Target: putative toxin from Xanthomonas (the sequence may be one domain of it): MASEIRVLDAIGEVKNTEKIVTSHGSTIPDFQNVRQVGEIKDTKRVSDTAQLKAQREHANNTGRDHVVVTGENTKVSKTVEQQSKVIRRDDLGPLK

Starting binder, a 64-residue minibinder and the first template: MSRIERLEDRKVRLNNEGPAALGRLDRLFESGSPSTAEIFAMQAEIDEIDDEIDRVLDELEDEQ

A model of the two together, with the target as the first chain:
Amino acid sequence: MASEIRVLDAIGEVKNTEKIVTSHGSTIPDFQNVRQVGEIKDTKRVSDTAQLKAQREHANNTGRDHVVVTGENTKVSKTVEQQSKVIRRDDLGPLK
Amino acid sequence: MSRIERLEDRKVRLNNEGPAALGRLDRLFESGSPSTAEIFAMQAEIDEIDDEIDRVLDELEDEQ
Repeated sequence: MASEIRVLDAIGEVKNTEKIVTSHGSTIPDFQNVRQVGEIKDTKRVSDTAQLKAQREHANNTGRDHVVVTGENTKVSKTVEQQSKVIRRDDLGPLK
Repeated sequence: MSRIERLEDRKVRLNNEGPAALGRLDRLFESGSPSTAEIFAMQAEIDEIDDEIDRVLDELEDEQ
């Protein structure tokens, strides 16, 4: 959560509290604005989970980019790399 | 059961649990007006499932 707050502040977003409703169900993305819907992943790996699929569907249906913010060393699945905008930050793990 | 088999079984279960959790959040609003705490507790479950899927996939890759 500390890294989430720092990243949200750095990208000029506030924590999103509105759910999105999709064919995959509902979820609350970390941030959403008129151009983007996205998630901050401070993890070693990012895969194309049900939540990310829901966010991408919502982005496509509303003319938004689906954005996933990760660390520089995060292993990101090919599907996510190809179908989402991955933004890498040096302040997110893993460090090595 | 081998470690790879246990990890594969866990991956299957988590891949079922993820969609189910999104479904539960979807249905949470059908029964009334959920509190902010209830909403974010359910979202925390979704986030944890995602993180665990990612951990299992990383561990399976390491077994190769």

All structures here are modelled, and each mutation's effect is estimated by comparing a structure prediction model's interface scores with and without it; nothing has been measured.

## Trial 1: Asp9Arg, Thr36Glu and Ile39Phe

Asp9Arg on the binder's first helix is combined with Thr36Glu and Ile39Phe on its second. The trio is far less likely to bind, by the model, and the template stays unchanged. In the template, Asp9 and Thr36 have no steady contact with the target, while Ile39 packs against target Ile28. The model doesn't settle on a reliable pose for the triple mutant, so its new contacts can't be read, and the contacts don't show which mutation is responsible.

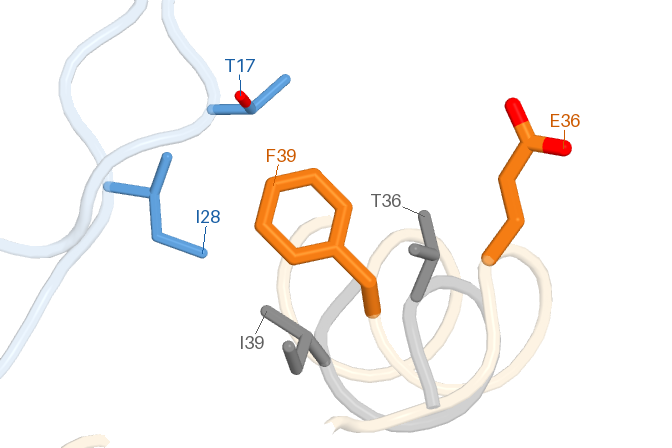
Close-up of Ile39Phe and Thr36Glu near target Thr17 and Ile28, with the old side chains in gray, the new ones in orange and the target's residues in blue. In every panel, a dashed line is a polar contact in that particular model; some don't hold up in repeat predictions, and the text doesn't count them.

## Trial 2: Asp26Asn, Gln43Ile and Asp51Lys

Asp26Asn on helix 1 joins Gln43Ile and Asp51Lys on helix 2. Together they underperform the template in silico, and none is kept. Asn26 still hydrogen-bonds to target Ser26, as Asp26 does. Ile43 keeps its packing on target Ile28 but gives up hydrogen bonds to Thr27, Gln51 and the backbone of Ile28. Asp51 forms a salt bridge with target Lys41; Lys51 makes only marginal contact with Thr43. The likely reason is lost polar and charge pairing, since a lysine can't form a salt bridge with another lysine, though the trial doesn't separate positions 43 and 51.

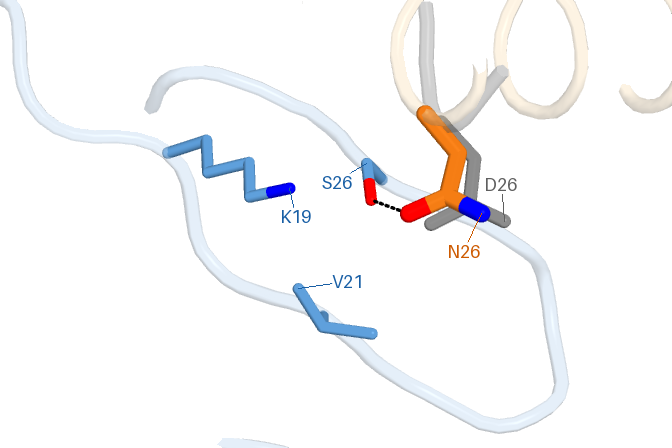
Close-up of Asp26Asn near target Lys19, Val21 and Ser26.

## Trial 3: Leu22Tyr

Leu22Tyr, alone on helix 1, ranks far worse than the template and is dropped. Leu22 packs against target His24, Gly25, Ser26, Ala50 and Gln51, and its backbone hydrogen-bonds with the backbone of Ser26. With tyrosine there, the model no longer gives a dependable pose. As this is a single mutation, the loss belongs to it; plausibly the larger, partly polar ring doesn't fit a place where leucine is closely surrounded.

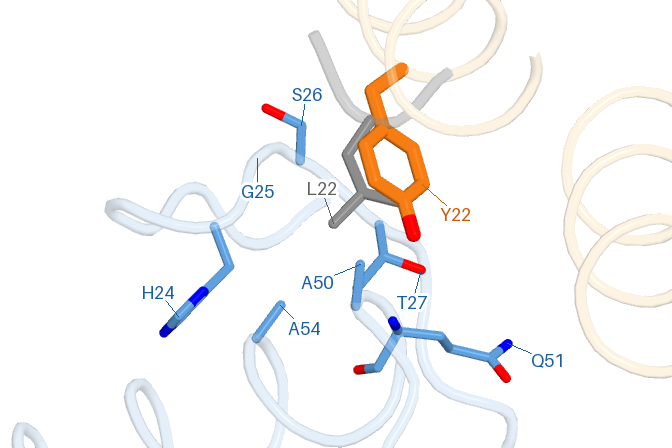
Close-up of Leu22Tyr near target His24, Gly25, Ser26, Thr27, Ala50, Gln51 and Ala54.

## Trial 4: Phe29Val and Pro34Ala

Phe29Val on helix 1 is paired with Pro34Ala in the loop between the helices. The pair is computed to be favorable, and both mutations enter the template. Val29 still packs on target Lys19, as Phe29 does, and residue 34 has no steady target contact before or after. The contacts therefore don't explain the gain, and its share between the two mutations is unknown.

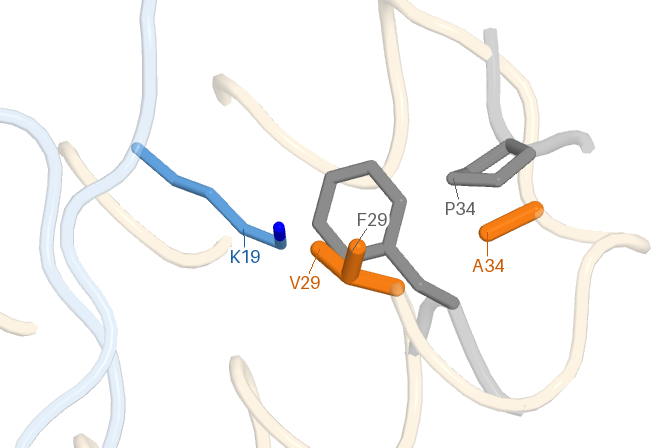
Close-up of Phe29Val and Pro34Ala, with target Lys19.

## Trial 5: Leu25Ile, Asp50Leu and Glu61Asp

Leu25Ile on helix 1 is tested with Asp50Leu and Glu61Asp on helix 2. This set is expected to be a much weaker binder, and the template is retained. Leu25 packs on target Ser26 and Thr27, Asp50 hydrogen-bonds to Thr49 and Gln51, and Glu61 forms salt bridges with Arg45 and Lys75. The mutant's pose is too uncertain to compare contacts. Asp50Leu is a reasonable suspect, because leucine's side chain can't form hydrogen bonds, but the other two changes remain possible causes.

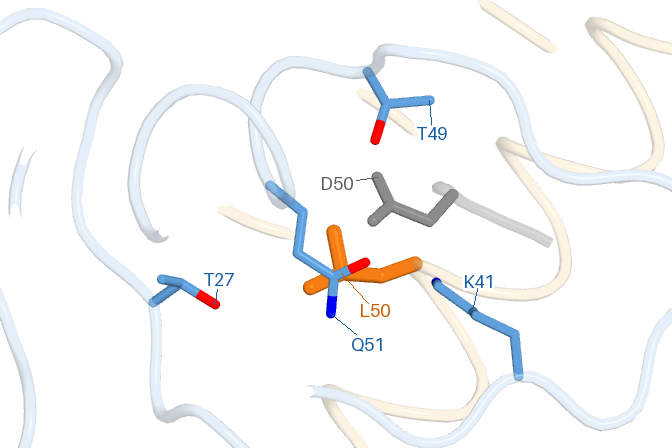
Close-up of Asp50Leu near target Thr27, Lys41, Thr49 and Gln51.

## Trial 6: Ile39Phe

Ile39Phe on helix 2, now tested by itself, outperforms the template in silico and is carried forward. Ile39 only grazes target Ile28, whereas Phe39 packs on target Lys19. A larger aromatic side chain probably gains by covering the nonpolar part of that lysine. The same mutation was in the losing trio of trial 1, but there it came with two others and on a different template.

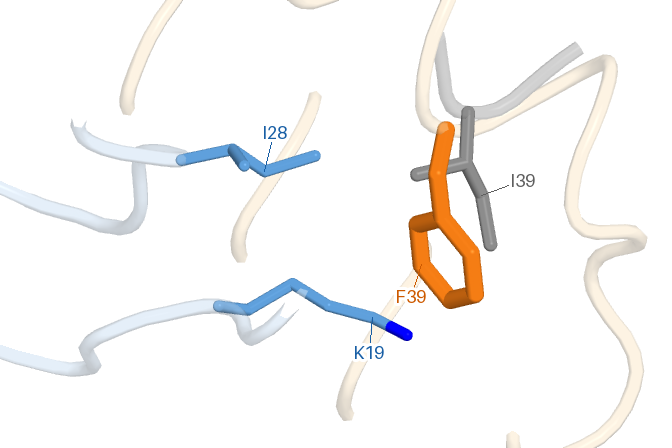
Close-up of Ile39Phe near target Lys19 and Ile28.

## Trial 7: Pro19Tyr, Thr36Glu and Glu61Asp

Pro19Tyr on helix 1 comes with Thr36Glu and Glu61Asp on helix 2. The combination ranks better than the template, so all three mutations are adopted. Pro19 packs on target Ala50; Tyr19 keeps that contact and adds His24. Glu36 makes slight contact with Thr17, where Thr36 had no steady contact. Asp61 preserves the salt bridges of Glu61 with Arg45 and Lys75 and also packs on Lys75. Tyrosine's greater contact surface may contribute, but the gain belongs to the set.

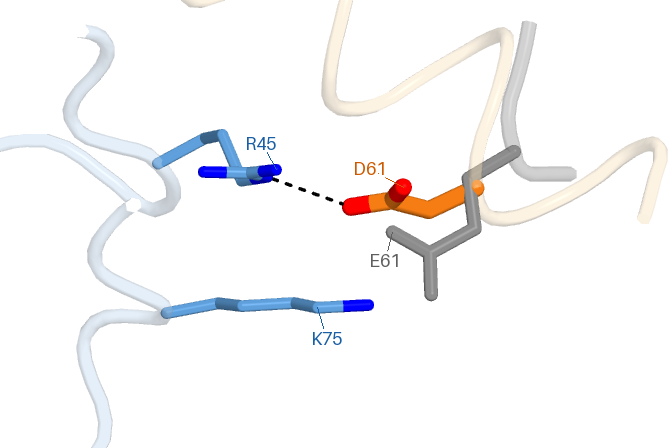
Close-up of Glu61Asp near target Arg45 and Lys75.

## Trial 8: Phe39Tyr

Phe39Tyr on helix 2 is computed to be neutral, and the template keeps phenylalanine. Both side chains pack on target Lys19. The added hydroxyl finds no new partner on the target, which fits the absence of any real change: the aromatic ring seems to be what matters here.

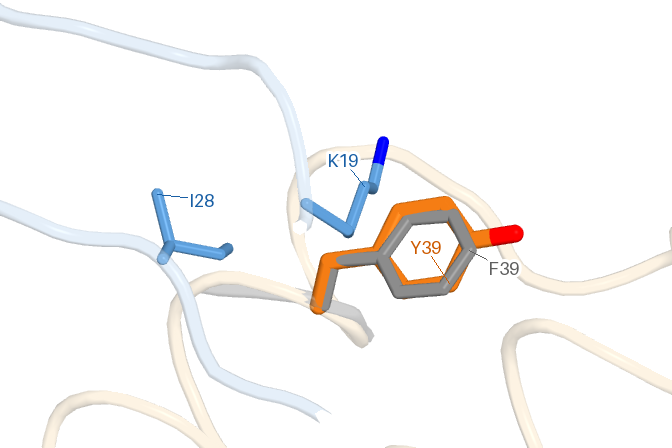
Close-up of Phe39Tyr near target Lys19 and Ile28.

## Trial 9: Leu22Phe, Leu25Phe and Asp54Ser

Leu22Phe and Leu25Phe, both on helix 1, are joined by Asp54Ser on helix 2. By the model, this version is far less likely to bind, and the template stands. Leu22 packs among target His24, Gly25, Ala50 and Gln51, and Leu25 packs on Ser26. Asp54 forms a salt bridge with Lys41 and hydrogen bonds with Ser47. No trustworthy pose emerges for the mutant. Serine can't replace aspartate's charge, and two added rings may crowd helix 1, but the trial can't apportion the loss.

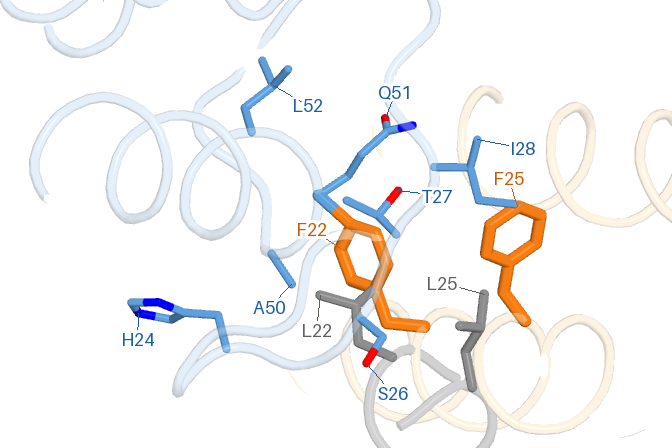
Close-up of Leu22Phe and Leu25Phe near target His24, Ser26, Thr27, Ile28, Ala50, Gln51 and Leu52.

## Trial 10: Phe40Tyr and Leu57Ala

Phe40Tyr and Leu57Ala, both on helix 2, leave the predicted ranking essentially level, and neither is taken up. Tyr40 packs on target Thr17 and Ile28 just as Phe40 does. Ala57 still packs on Arg45 but loses the contact Leu57 makes with Ser47. The near-identical contacts suggest that a ring is enough at 40 and that the bulk of Leu57 adds little.

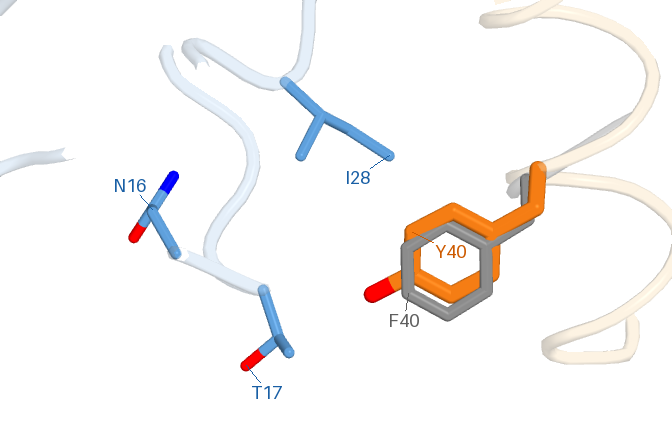
Close-up of Phe40Tyr near target Asn16, Thr17 and Ile28.

## Trial 11: Leu22Met, Asp50His and Leu57Phe

Leu22Met on helix 1 is combined with Asp50His and Leu57Phe on helix 2. The result underperforms in silico by a wide margin, and the template is unchanged. Met22 retains the contacts of Leu22 and adds target Thr27, while Phe57 packs on Arg45 and Ser47 as Leu57 does. His50 loses the hydrogen bond to Thr49 and now bonds to the backbone of Gln51. Elsewhere, Gln43 loses its hydrogen bond to Gln51 and Ile46 its packing there. These shifts look too modest to explain so large a drop.

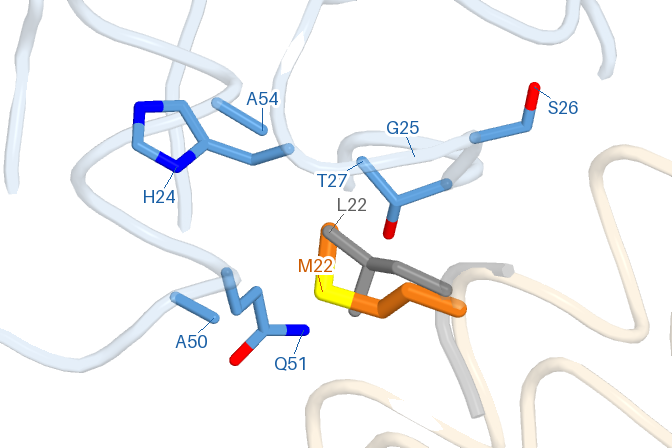
Close-up of Leu22Met near target His24, Gly25, Ser26, Thr27, Ala50, Gln51 and Ala54.

## Trial 12: Leu22Glu and Asp58Pro

Leu22Glu on helix 1 is paired with Asp58Pro on helix 2. The pair is computed to be strongly unfavorable and is rejected. Leu22 has its usual packing and backbone hydrogen bond, and Asp58 packs on target Lys44. The mutant's pose is unreliable. Either change could do harm: glutamate puts a charge where a nonpolar side chain packs, and proline tends to disrupt a helix.

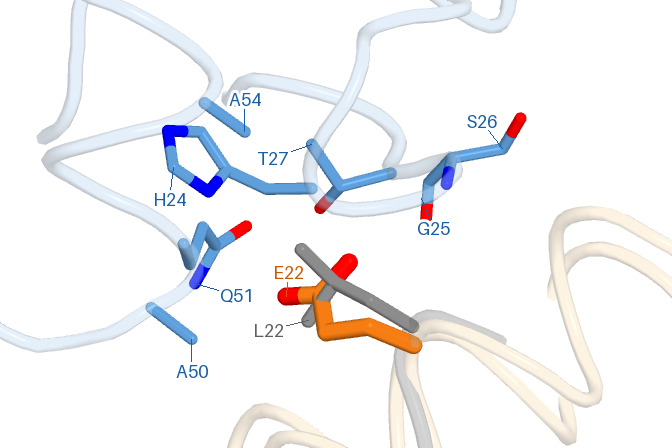
Close-up of Leu22Glu, laid onto the earlier design's pose, near target His24, Gly25, Ser26, Thr27, Ala50, Gln51 and Ala54.

## Trial 13: Tyr19Trp, Phe39Ile and Asp54Leu

Tyr19Trp on helix 1 is tested with Phe39Ile and Asp54Leu on helix 2. The trio ranks far worse, and the template remains in place. Trp19 keeps target His24 and Ala50 and adds Lys53. Ile39 goes back to grazing Ile28 and loses Lys19. Leu54 packs on Thr43, Arg45 and Val46 but gives up the salt bridge with Lys41 and the hydrogen bonds to Ser47. The loss of aspartate's charge is a likely contributor, alongside the loss of the ring at 39.

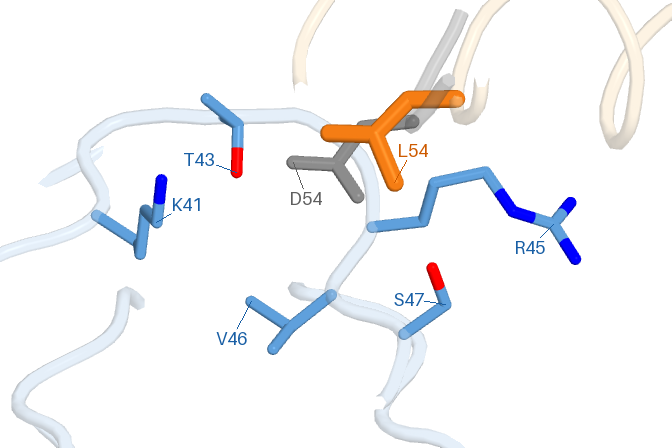
Close-up of Asp54Leu near target Lys41, Thr43, Arg45, Val46 and Ser47.

## Trial 14: Asp26Trp, Glu36Gln and Asp47Glu

Asp26Trp on helix 1 joins Glu36Gln and Asp47Glu on helix 2. The model sees no meaningful difference from the template, which is kept. Trp26 packs on target Gly25 but loses the hydrogen bond to Ser26. Gln36 gains a hydrogen bond to the backbone of Thr17. Glu47 no longer hydrogen-bonds to Gln51 and, like Asp47, sits near the like-charged Glu39. Gains and losses may offset each other here.

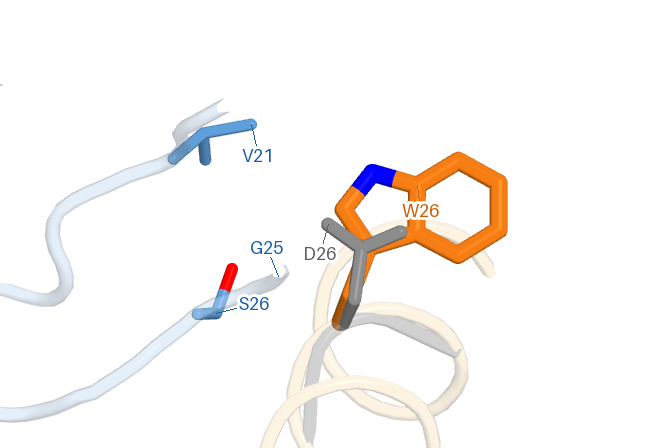
Close-up of Asp26Trp near target Val21, Gly25 and Ser26.

## Trial 15: Leu25Lys, Glu36Met and Asp61Asn

Leu25Lys on helix 1 is combined with Glu36Met and Asp61Asn on helix 2. The set is expected to be a far weaker binder, and the template carries on. Leu25 packs on target Ser26, Glu36 lightly touches Thr17, and Asp61 forms salt bridges with Arg45 and Lys75. The mutant has no well-defined pose. Asparagine is uncharged and can't maintain those salt bridges, which may be part of the cause.

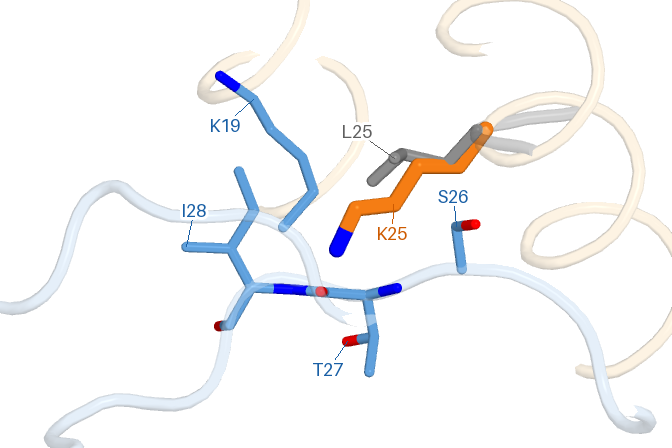
Close-up of Leu25Lys, laid onto the earlier design's pose, near target Lys19, Ser26, Thr27 and Ile28.

## Trial 16: Asp26Gly, Phe40Ser and Asp51Pro

Asp26Gly on helix 1 is tested with Phe40Ser and Asp51Pro on helix 2. Together they rank worse than the template and are not adopted. Gly26 has only a faint contact with target Ser26. Ser40 loses the packing of Phe40 on Thr17 and Ile28, and Pro51 loses the salt bridge with Lys41. Smaller or uncharged side chains leave these contacts unfilled, a plausible reason for the decline.

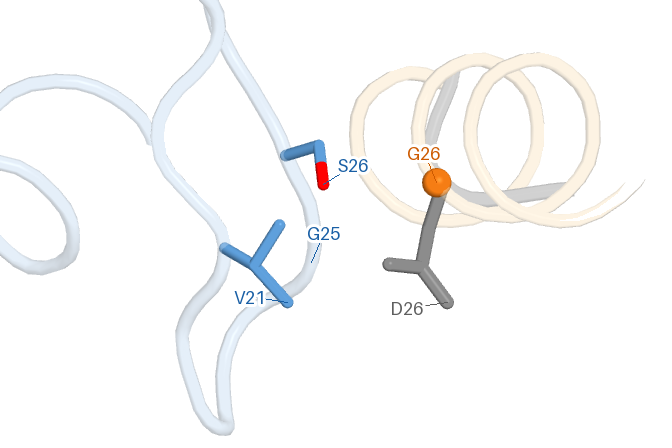
Close-up of Asp26Gly near target Val21, Gly25 and Ser26.

## Final design

The best design overall is the template set in trial 7, which is predicted to rank far better than the starting binder. It carries Pro19Tyr, Phe29Val, Pro34Ala, Thr36Glu, Ile39Phe and Glu61Asp.

Final binder: MSRIERLEDRKVRLNNEGYAALGRLDRLVESGSASEAEFFAMQAEIDEIDDEIDRVLDELDDEQ

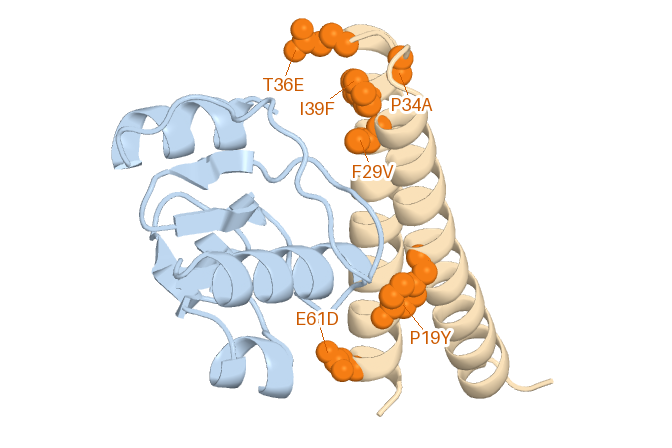
The whole final complex, with the target in pale blue, the binder in pale orange and the side chains that differ from the start as orange spheres.

## What this target wants from a binder

On helix 1, the predictions favor leucine at 22, packed among target His24, Gly25, Ala50 and Gln51. Tyrosine fails there on its own, and phenylalanine, methionine and glutamate all appear in sets that rank far worse. Leucine at 25 is also the safer choice, though its replacements were never tested alone. Tyrosine at 19 belongs to a favorable set. Position 26 looks more tolerant, since tryptophan there is part of a neutral trial.

On helix 2, an aromatic residue at 39 suits target Lys19, with phenylalanine and tyrosine about equal. Either also appears to serve at 40, against Thr17 and Ile28.

Farther along helix 2, acidic side chains suit the target's basic residues: aspartate at 51 and 54 for Lys41, and at 61 for Arg45 and Lys75. Aspartate at 50 and glutamine at 43 supply hydrogen bonds around Thr27, Thr49 and Gln51. Every set that replaces 43, 50, 51 or 54 ranks worse, but always with other changes present, so these remain strong suspicions. At 61, aspartate occurs in both a favorable and an unfavorable set, while asparagine occurs only in an unfavorable one.

The predictions advise against altering Leu22, removing the acidic residues that face Lys41, and placing proline within helix 2, with the last two resting on combined mutations only.